User: This minibinder is designed against a DUF4160 domain-containing protein from Eubacteriales. How does it sit on its target?

Target: MPKYYEFKVCGYYLYYTASCVIEAMHVHASDRKLTEAGSAKFFVKNDGDTTLEKQGSLTDREVRKIRAFIKEHYKEMYLKWVELADTGFYGEK

Starting design: QQQQQEEEWEEEQEEAFQAAFRARLREVMEIIQDIVQDALANGNPEEGEALQQREQALIKAFIKRRLAIRRRYRKLLREKKKAQEQQKKKG

Structure prediction before any mutation:
């Protein structure tokens, strides 16, 4: 699972799955590598806003902090996304 | 009539692929340009130069991956057409 960054954001790694050719740009958040049971998942829109698909074990405060981080850095994250994925931002035609 | 509808469907899929490819390439180039302009505006030319050097590699990787998907898709379409032609010759 490729990571967006080597550092944690709010105690969680942010990563994505390269095998999802039909899913729009997304961000998984997990404190353990590759564990989906407790992970959160966000879809990223073209303005950096997100749709929370799954909250996992994250608190509302942690979700808000991660969403703020994505809003600030989504363009850089998008460049990492397009290196491996064929889709673009969430809500595109 | 069925064969004509399949050919129109295949052409629509190719056109959709080309449209999506061009849209993604435009987005990548626009986002790279935005980040470069932000770095230059903030007086950080070293970050701007580093991203410009990475830009060609990012675009190359994107194009290479999309062309490989297109090749696989075209190969599957050719195999499907050959199977249909063999079925028609037997029928």
């Amino acid at each position: 699972m490729p990571k967006y960054y080597e550092f944690k954001v709010c105690g969680y790694y942010l990563y994505y799955t390269a095998s999802c050719v039909i899913e729009a740009m997304h961000v998984h958040a997990s404190d353990r590598k590759l564990t989906e049971a407790g992970s959160a998942k966000f879809f990223v829109k073209n303005d950096g806003d997100t749709t929370l698909e799954k909250q996992g074990s994250l608190t509302d405060r942690e979700v808000r902090k991660i969403r703020a981080f994505i809003k600030e850095h989504y363009k850089e994250m998008y460049l990492k996304w397009v290196e491996l994925a064929d889709t673009g931002f969430y809500g595109e035609k | 009539q069925q064969q004509q509808q399949e050919e129109e469907w295949e052409e629509e899929q190719e056109e959709a692929f080309q449209a999506a490819f061009r849209a993604r390439l435009r987005e990548v180039m626009e986002i790279i340009q935005d980040i470069v302009q932000d770095a230059l505006a903030n007086g950080n030319p070293e970050e701007g130069e580093a991203l410009q050097q990475r830009e060609q590699a990012l675009i190359k990787a994107f194009i290479k991956r999309r062309l490989a998907i297109r090749r696989r898709y075209r190969k599957l379409l050719r195999e499907k057409k050959k199977a249909q032609e063999q079925q028609k010759k037997k029928g």

Reply: Every structure and binding change here is a model's prediction rather than an observation. Two binder helices lie against a target helix and the loop after it. On the first, Val28, Ile31, Ile32 and Ile35 cover a patch formed by the target's Lys75, Tyr78, Leu79, Val82 and Phe89, flanked by the charged Arg24, Glu27 and Asp34. On the second, Leu58 rests on the target's Leu79 and Glu83, while Arg54 and Arg65 form salt bridges with its Glu83 and Asp86.

User: What happens with glutamate 27 to leucine, isoleucine 31 to leucine, isoleucine 35 to threonine and arginine 65 to proline?

Reply: This candidate is predicted to bind more weakly, so the starting sequence remains the working design. No reliable pose emerges. Proline could disrupt the second helix, and threonine offers the target's Leu79 less hydrophobic surface, but the effects cannot be separated.

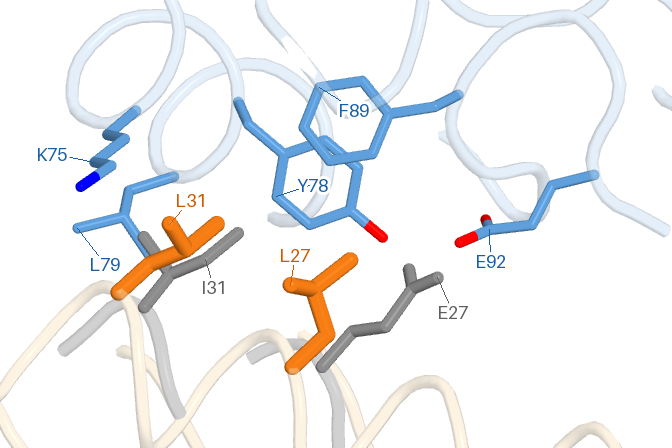
The changes at binder positions 27 and 31 near target Lys75, Tyr78, Leu79, Phe89 and Glu92, with old side chains gray, new ones orange and target residues blue. Each close-up shows one of several predicted models, with close polar atoms joined by dashes; the text counts only contacts that most of the models share.

User: And arginine 65 to methionine alone?

Reply: It is computed to be neutral and is not kept. Arginine's salt bridge and its hydrogen bonds to the target backbone at Val82, Glu83 and Ala85 disappear. Methionine lies against Leu84 and Ala85, and the binder's Phe62 meets Val82, so nonpolar packing may compensate.

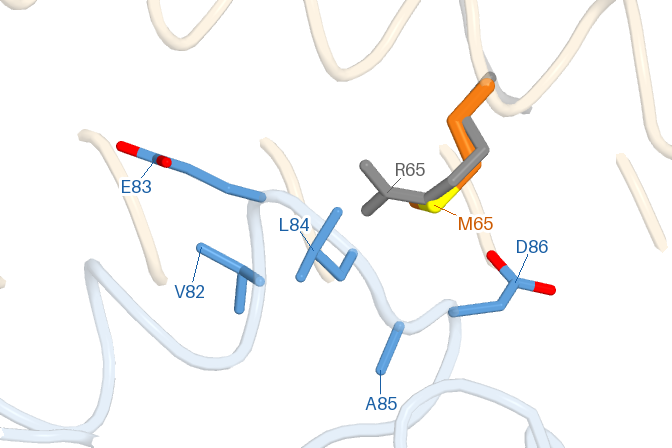
Arginine 65 to methionine beside target residues Val82 through Asp86.

User: What about glutamine 4 to alanine with arginine 24 to asparagine?

Reply: Predicted binding is about the same, and neither is kept. On the first helix, Gln4 has no lasting target contact, while Arg24 touches the target's Thr87 and Gly88 and pairs with Glu92. The candidate's pose is too uncertain to show what asparagine does instead.

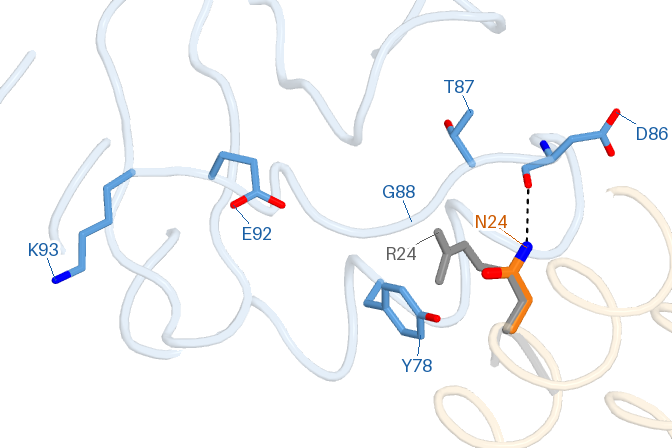
Arginine 24 to asparagine near target Tyr78, Asp86, Thr87, Glu92 and Lys93.

User: How about valine 28 to isoleucine and isoleucine 69 to histidine?

Reply: The pair is computed to be favorable and enters the working design. The longer side chain at 28 contacts the target's Tyr78 in place of Val82. On the second helix, histidine hydrogen-bonds to the target's Asp86, which isoleucine only touches. A polar partner plausibly suits that carboxylate, though either change could be responsible.

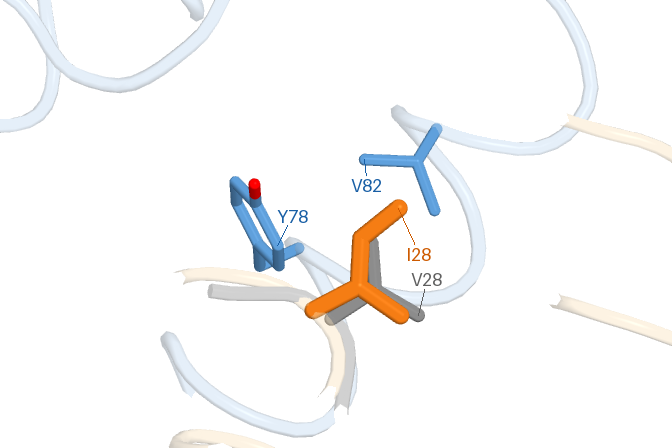
Valine 28 to isoleucine beside target Tyr78 and Val82.

User: Isoleucine 31 to leucine with arginine 65 to asparagine?

Reply: Together they are predicted to bind more weakly and are dropped. Leu31 keeps the target's Lys75, Tyr78 and Phe89 but misses Leu79. The short Asn65 bonds to the backbone of Glu83 and touches Leu84, giving up arginine's other backbone bonds and the Asp86 salt bridge. Either loss could matter.

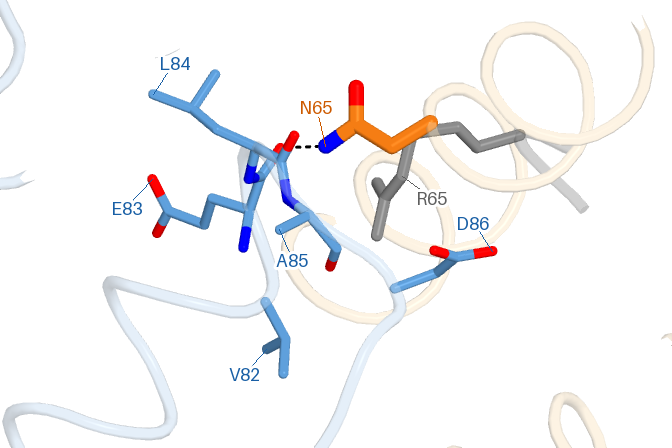
Arginine 65 to asparagine beside target residues Val82 through Asp86.

User: What does alanine 19 to arginine do?

Reply: It leaves predicted binding essentially unchanged, so alanine stays. Neither residue at this first-helix position holds a target contact, which probably explains why the added charge matters little.

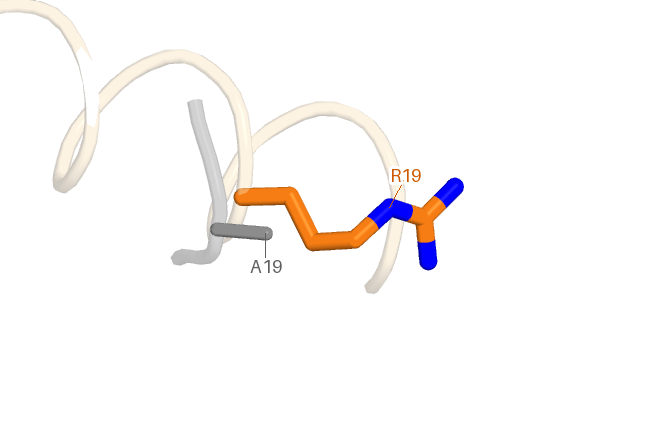
Alanine 19 to arginine, with no target residue near enough to draw.

User: And alanine 61 to glutamine?

Reply: This too is computed to be neutral and is set aside. Neither side chain at this second-helix position steadily engages the target. Nearby, the binder's Phe62 and Arg65 gain packing against the target's Val82 and Glu83, to no apparent benefit.

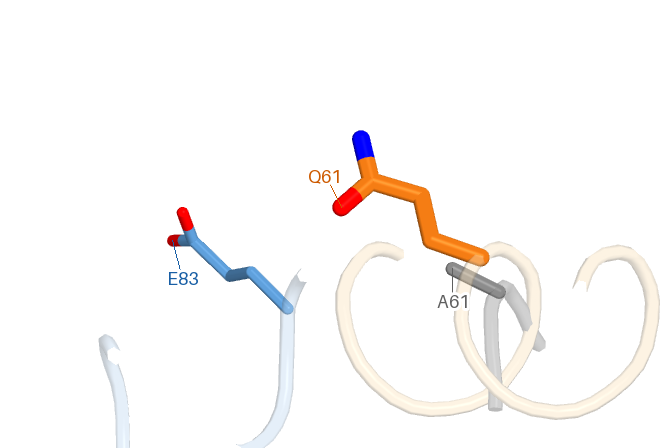
Alanine 61 to glutamine near target Glu83.

User: What about alanine 23 to glutamine, glutamate 27 to asparagine, glycine 48 to alanine and lysine 80 to leucine?

Reply: The candidate is predicted to bind more tightly and becomes the working design. Glu27 sits close to the target's Glu92, a like charge. Asn27 hydrogen-bonds to it instead, giving up a bond to Tyr78 but still packing against Tyr78 and Phe89. The new Gln23 also reaches Glu92, while positions 48 and 80 on the binder's second helix make no steady contact. Relief of repulsion is a plausible reason, but no change is isolated.

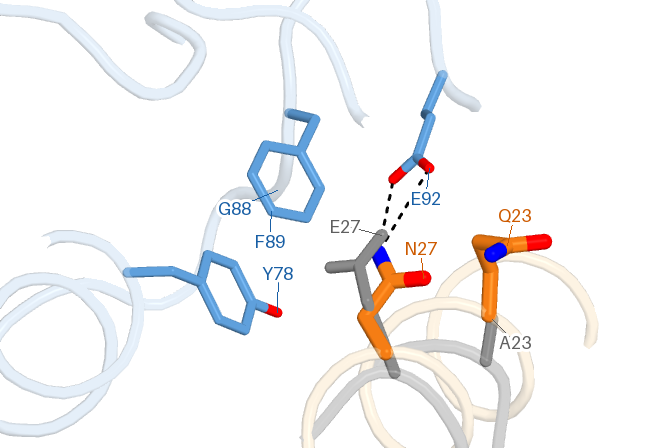
Alanine 23 to glutamine and glutamate 27 to asparagine near target Tyr78, Gly88, Phe89 and Glu92.

User: Arginine 24 to leucine with arginine 54 to lysine?

Reply: That combination is computed to be unfavorable and is discarded. Leu24 touches only the target's Thr87, losing the Glu92 salt bridge and a backbone bond to Lys93. Lys54 retains the positive charge but not the bridge to Glu83, perhaps because lysine has less reach.

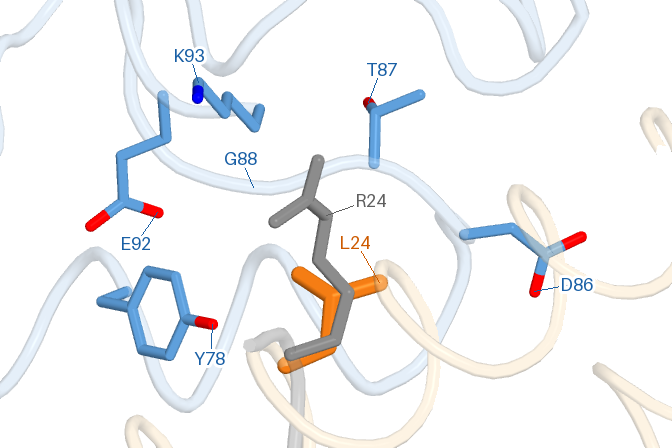
Arginine 24 to leucine near target Tyr78, Asp86, Thr87, Glu92 and Lys93.

User: How does asparagine 27 to threonine fare with arginine 54 to phenylalanine?

Reply: Predicted binding is much weaker, and the working design stands. There is no trustworthy pose to inspect. Threonine may be too short to bond to the target's Glu92, and phenylalanine cannot form a salt bridge with Glu83.

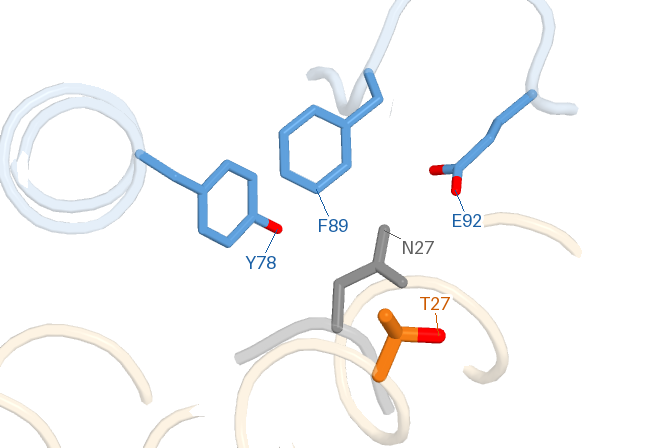
Asparagine 27 to threonine, overlaid on the working design's pose near target Tyr78, Phe89 and Glu92.

User: What about arginine 24 to asparagine by itself?

Reply: It is predicted to bind more tightly and is carried forward. Arginine's links to the target's Glu92 and Lys93 give way to hydrogen bonds with Tyr78 and the backbone of Asp86 and Thr87. A compact amide seems to fit this loop well. The same change is neutral in the earlier candidate with Ala4 and Glu27, so its value may depend on the surrounding sequence.

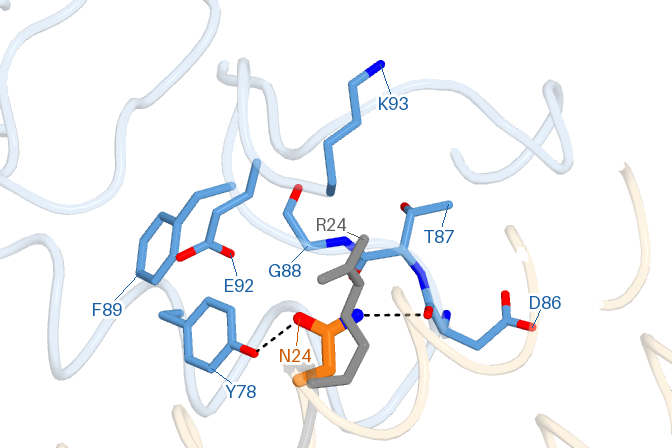
Arginine 24 to asparagine among target Tyr78, Asp86, Thr87, Phe89, Glu92 and Lys93.

User: And arginine 65 to lysine?

Reply: The swap is computed to make little difference, so arginine stays. Lysine trades hydrogen bonds to the target backbone at Val82 and Glu83 for one at Leu84, and lies along Leu84 and Ala85. As with methionine, a long, flexible side chain appears sufficient.

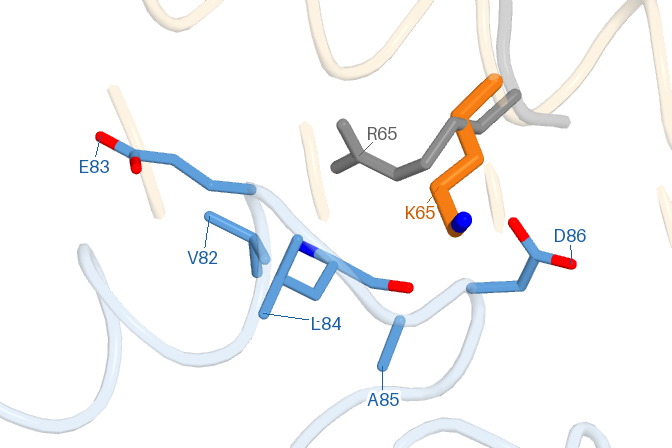
Arginine 65 to lysine beside target residues Val82 through Asp86.

User: What does isoleucine 35 to phenylalanine do?

Reply: This change is computed to be favorable and joins the working design. By now Ile35 touches only the target's Lys75, whereas the ring spans Lys75, Glu76 and Leu79. The binder's Arg54 and Leu58 also close against Leu79, though Asp34 loses its packing with Lys75. Fuller burial of that leucine probably accounts for the gain.

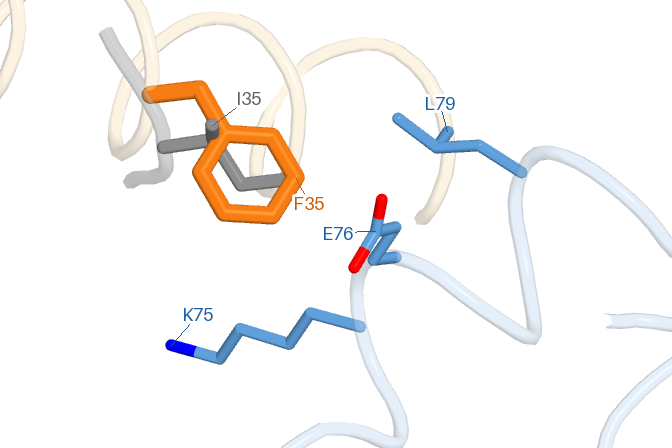
Isoleucine 35 to phenylalanine beside target Lys75, Glu76 and Leu79.

User: Asparagine 27 to isoleucine with arginine 65 to valine?

Reply: The candidate is predicted to bind far more weakly and is not kept. Ile27 still meets the target's Tyr78 and Phe89 but cannot hydrogen-bond to Glu92. Val65 touches Leu84 and Ala85 without arginine's backbone bonds or Asp86 salt bridge. Methionine lacks those too and is tolerated, so the cost may lie at 27 or in valine's short, branched shape.

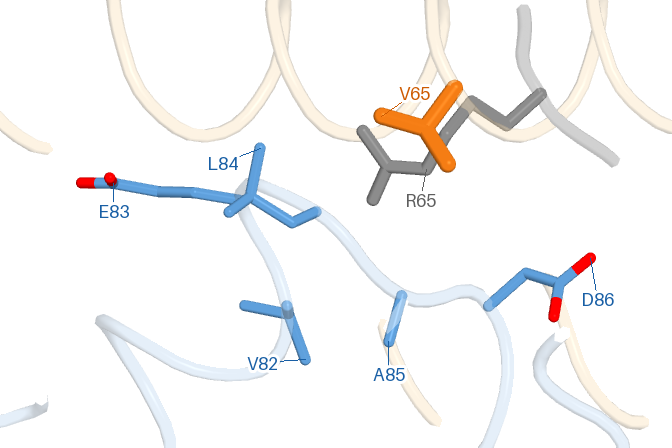
Arginine 65 to valine beside target residues Val82 through Asp86.

User: How about isoleucine 28 to lysine?

Reply: It is computed to be strongly unfavorable, and isoleucine stays. Lysine still touches the target's Val82 and reaches the backbone of Asp86 and Thr87, but the binder shifts. Despite new contacts elsewhere, its Asn24 and Asn27 lose interactions with Tyr78, and Gln23 leaves Glu92. A long, charged side chain seems to fit poorly in this hydrophobic spot.

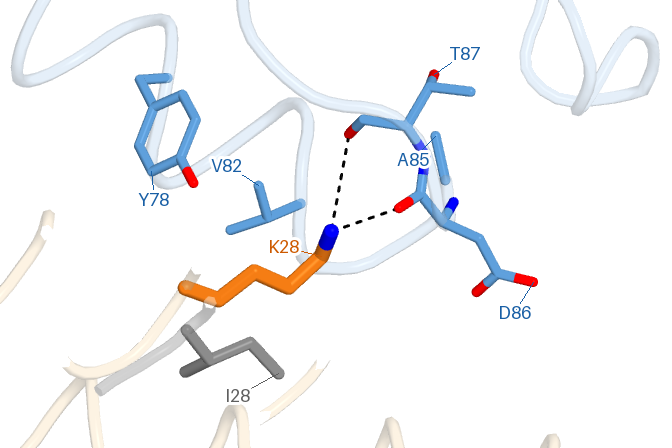
Isoleucine 28 to lysine near target Tyr78, Val82, Ala85, Asp86 and Thr87, with the working design overlaid on the candidate's pose.

User: Arginine 54 to phenylalanine with histidine 69 to methionine?

Reply: This pair is predicted to bind much more weakly and is dropped. Arg54 packs against the target's Leu79 and pairs with Glu83, while His69 touches Asp86. Nonpolar replacements could leave those acids without partners, but the candidate has no dependable pose to confirm it.

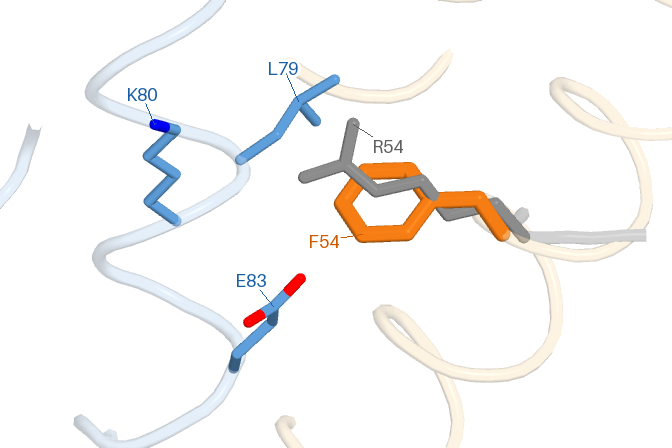
Arginine 54 to phenylalanine, overlaid on the working design's pose near target Leu79, Lys80 and Glu83.

User: What about leucine 58 to lysine?

Reply: The change is computed to be unfavorable, so leucine remains. Leucine rests on the target's Leu79 and Glu83, whereas lysine only grazes Glu83 despite its opposite charge. The binder's Ile32 and Arg54 also lose Leu79, suggesting that Leu58 supports the surrounding packing.

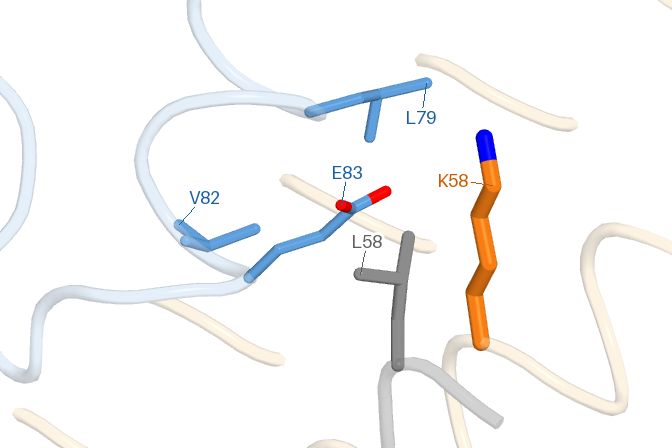
Leucine 58 to lysine beside target Leu79, Val82 and Glu83.

User: And phenylalanine 17 to lysine with alanine 61 to glutamine?

Reply: This candidate is predicted to bind more tightly and becomes the working design. Position 17, on the first helix, has no steady target contact before or after, and Gln61 merely brushes the target's Glu83. Glutamine alone is neutral in an earlier background, which hints at Lys17, but the contacts do not explain the gain.

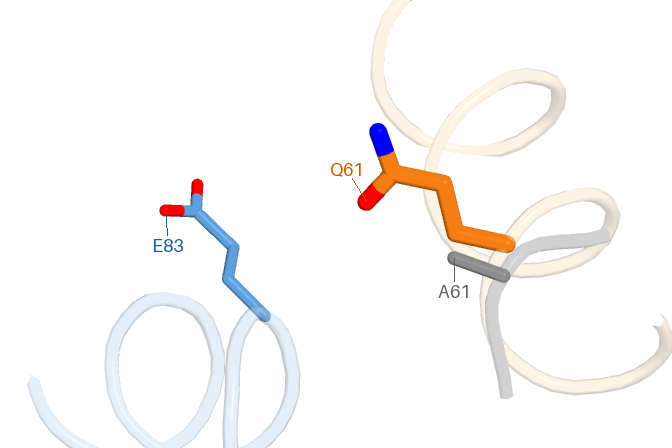
Alanine 61 to glutamine near target Glu83.

User: What does leucine 58 to histidine do?

Reply: Predicted binding is far weaker, and leucine is retained. Histidine still touches the target's Leu79 and Glu83, but the binder's Arg54 loses both, including its salt bridge, and Ile31 leaves Phe89. Like lysine, this more polar side chain seems to unsettle its neighbors.

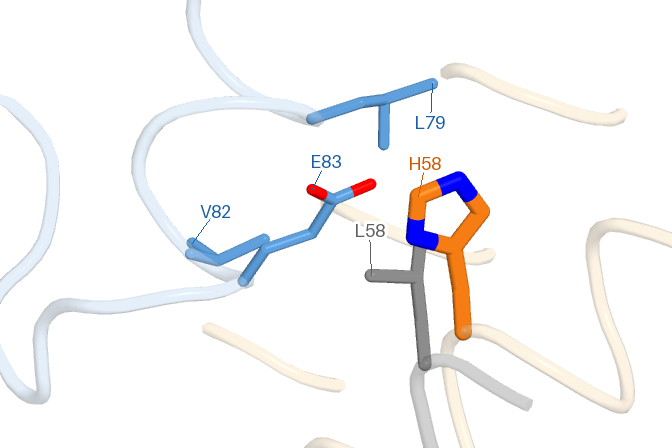
Leucine 58 to histidine beside target Leu79, Val82 and Glu83.

User: Which design comes out best overall?

Reply: The one combining Lys17, Gln23, Asn24, Asn27, Ile28, Phe35, Ala48, Gln61, His69 and Leu80. It is predicted to bind far more tightly than the start, with a confidently modelled interface.

Final design: QQQQQEEEWEEEQEEAKQAAFRQNLRNIMEIIQDFVQDALANGNPEEAEALQQREQALIKQFIKRRLAHRRRYRKLLRELKKAQEQQKKKG

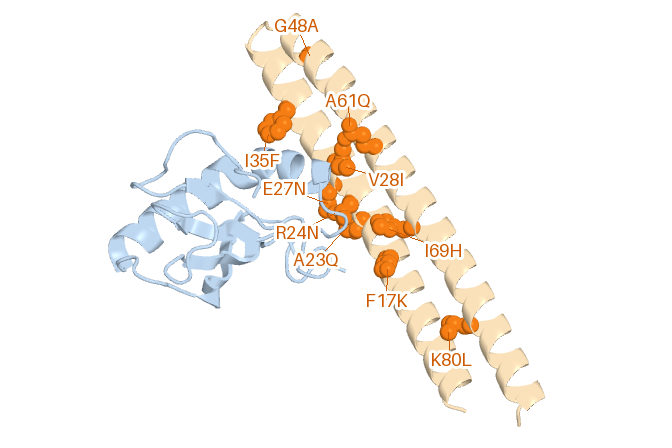
The final complex, with the target pale blue, the binder pale orange and side chains that differ from the start as orange spheres.

User: So what does this target want from a binder?

Reply: The predictions favor a hydrophobic center, with the binder's Ile28, Ile31, Ile32, Phe35, Leu58 and Phe62 covering the target's Tyr78, Leu79, Val82 and Phe89. The aromatic ring at 35 and the leucine at 58 have the most direct support.

Around that center they favor polar partners. Small amides at binder positions 24 and 27 bond to the target's Tyr78, Asp86 backbone and Glu92. The binder's Asp34 pairs with Lys75, Arg54 with Glu76 and Glu83, and Arg65 and His69 with Asp86. Position 65 also accepts methionine or lysine. Of these polar residues, only Asn24 shows a gain as a single change.

They argue against lysine at 28 and lysine or histidine at 58. Less certainly, since these come from combined changes, they also discourage an acid or a nonpolar residue at 27, leucine at 31, replacing Arg54, and short side chains or proline at 65.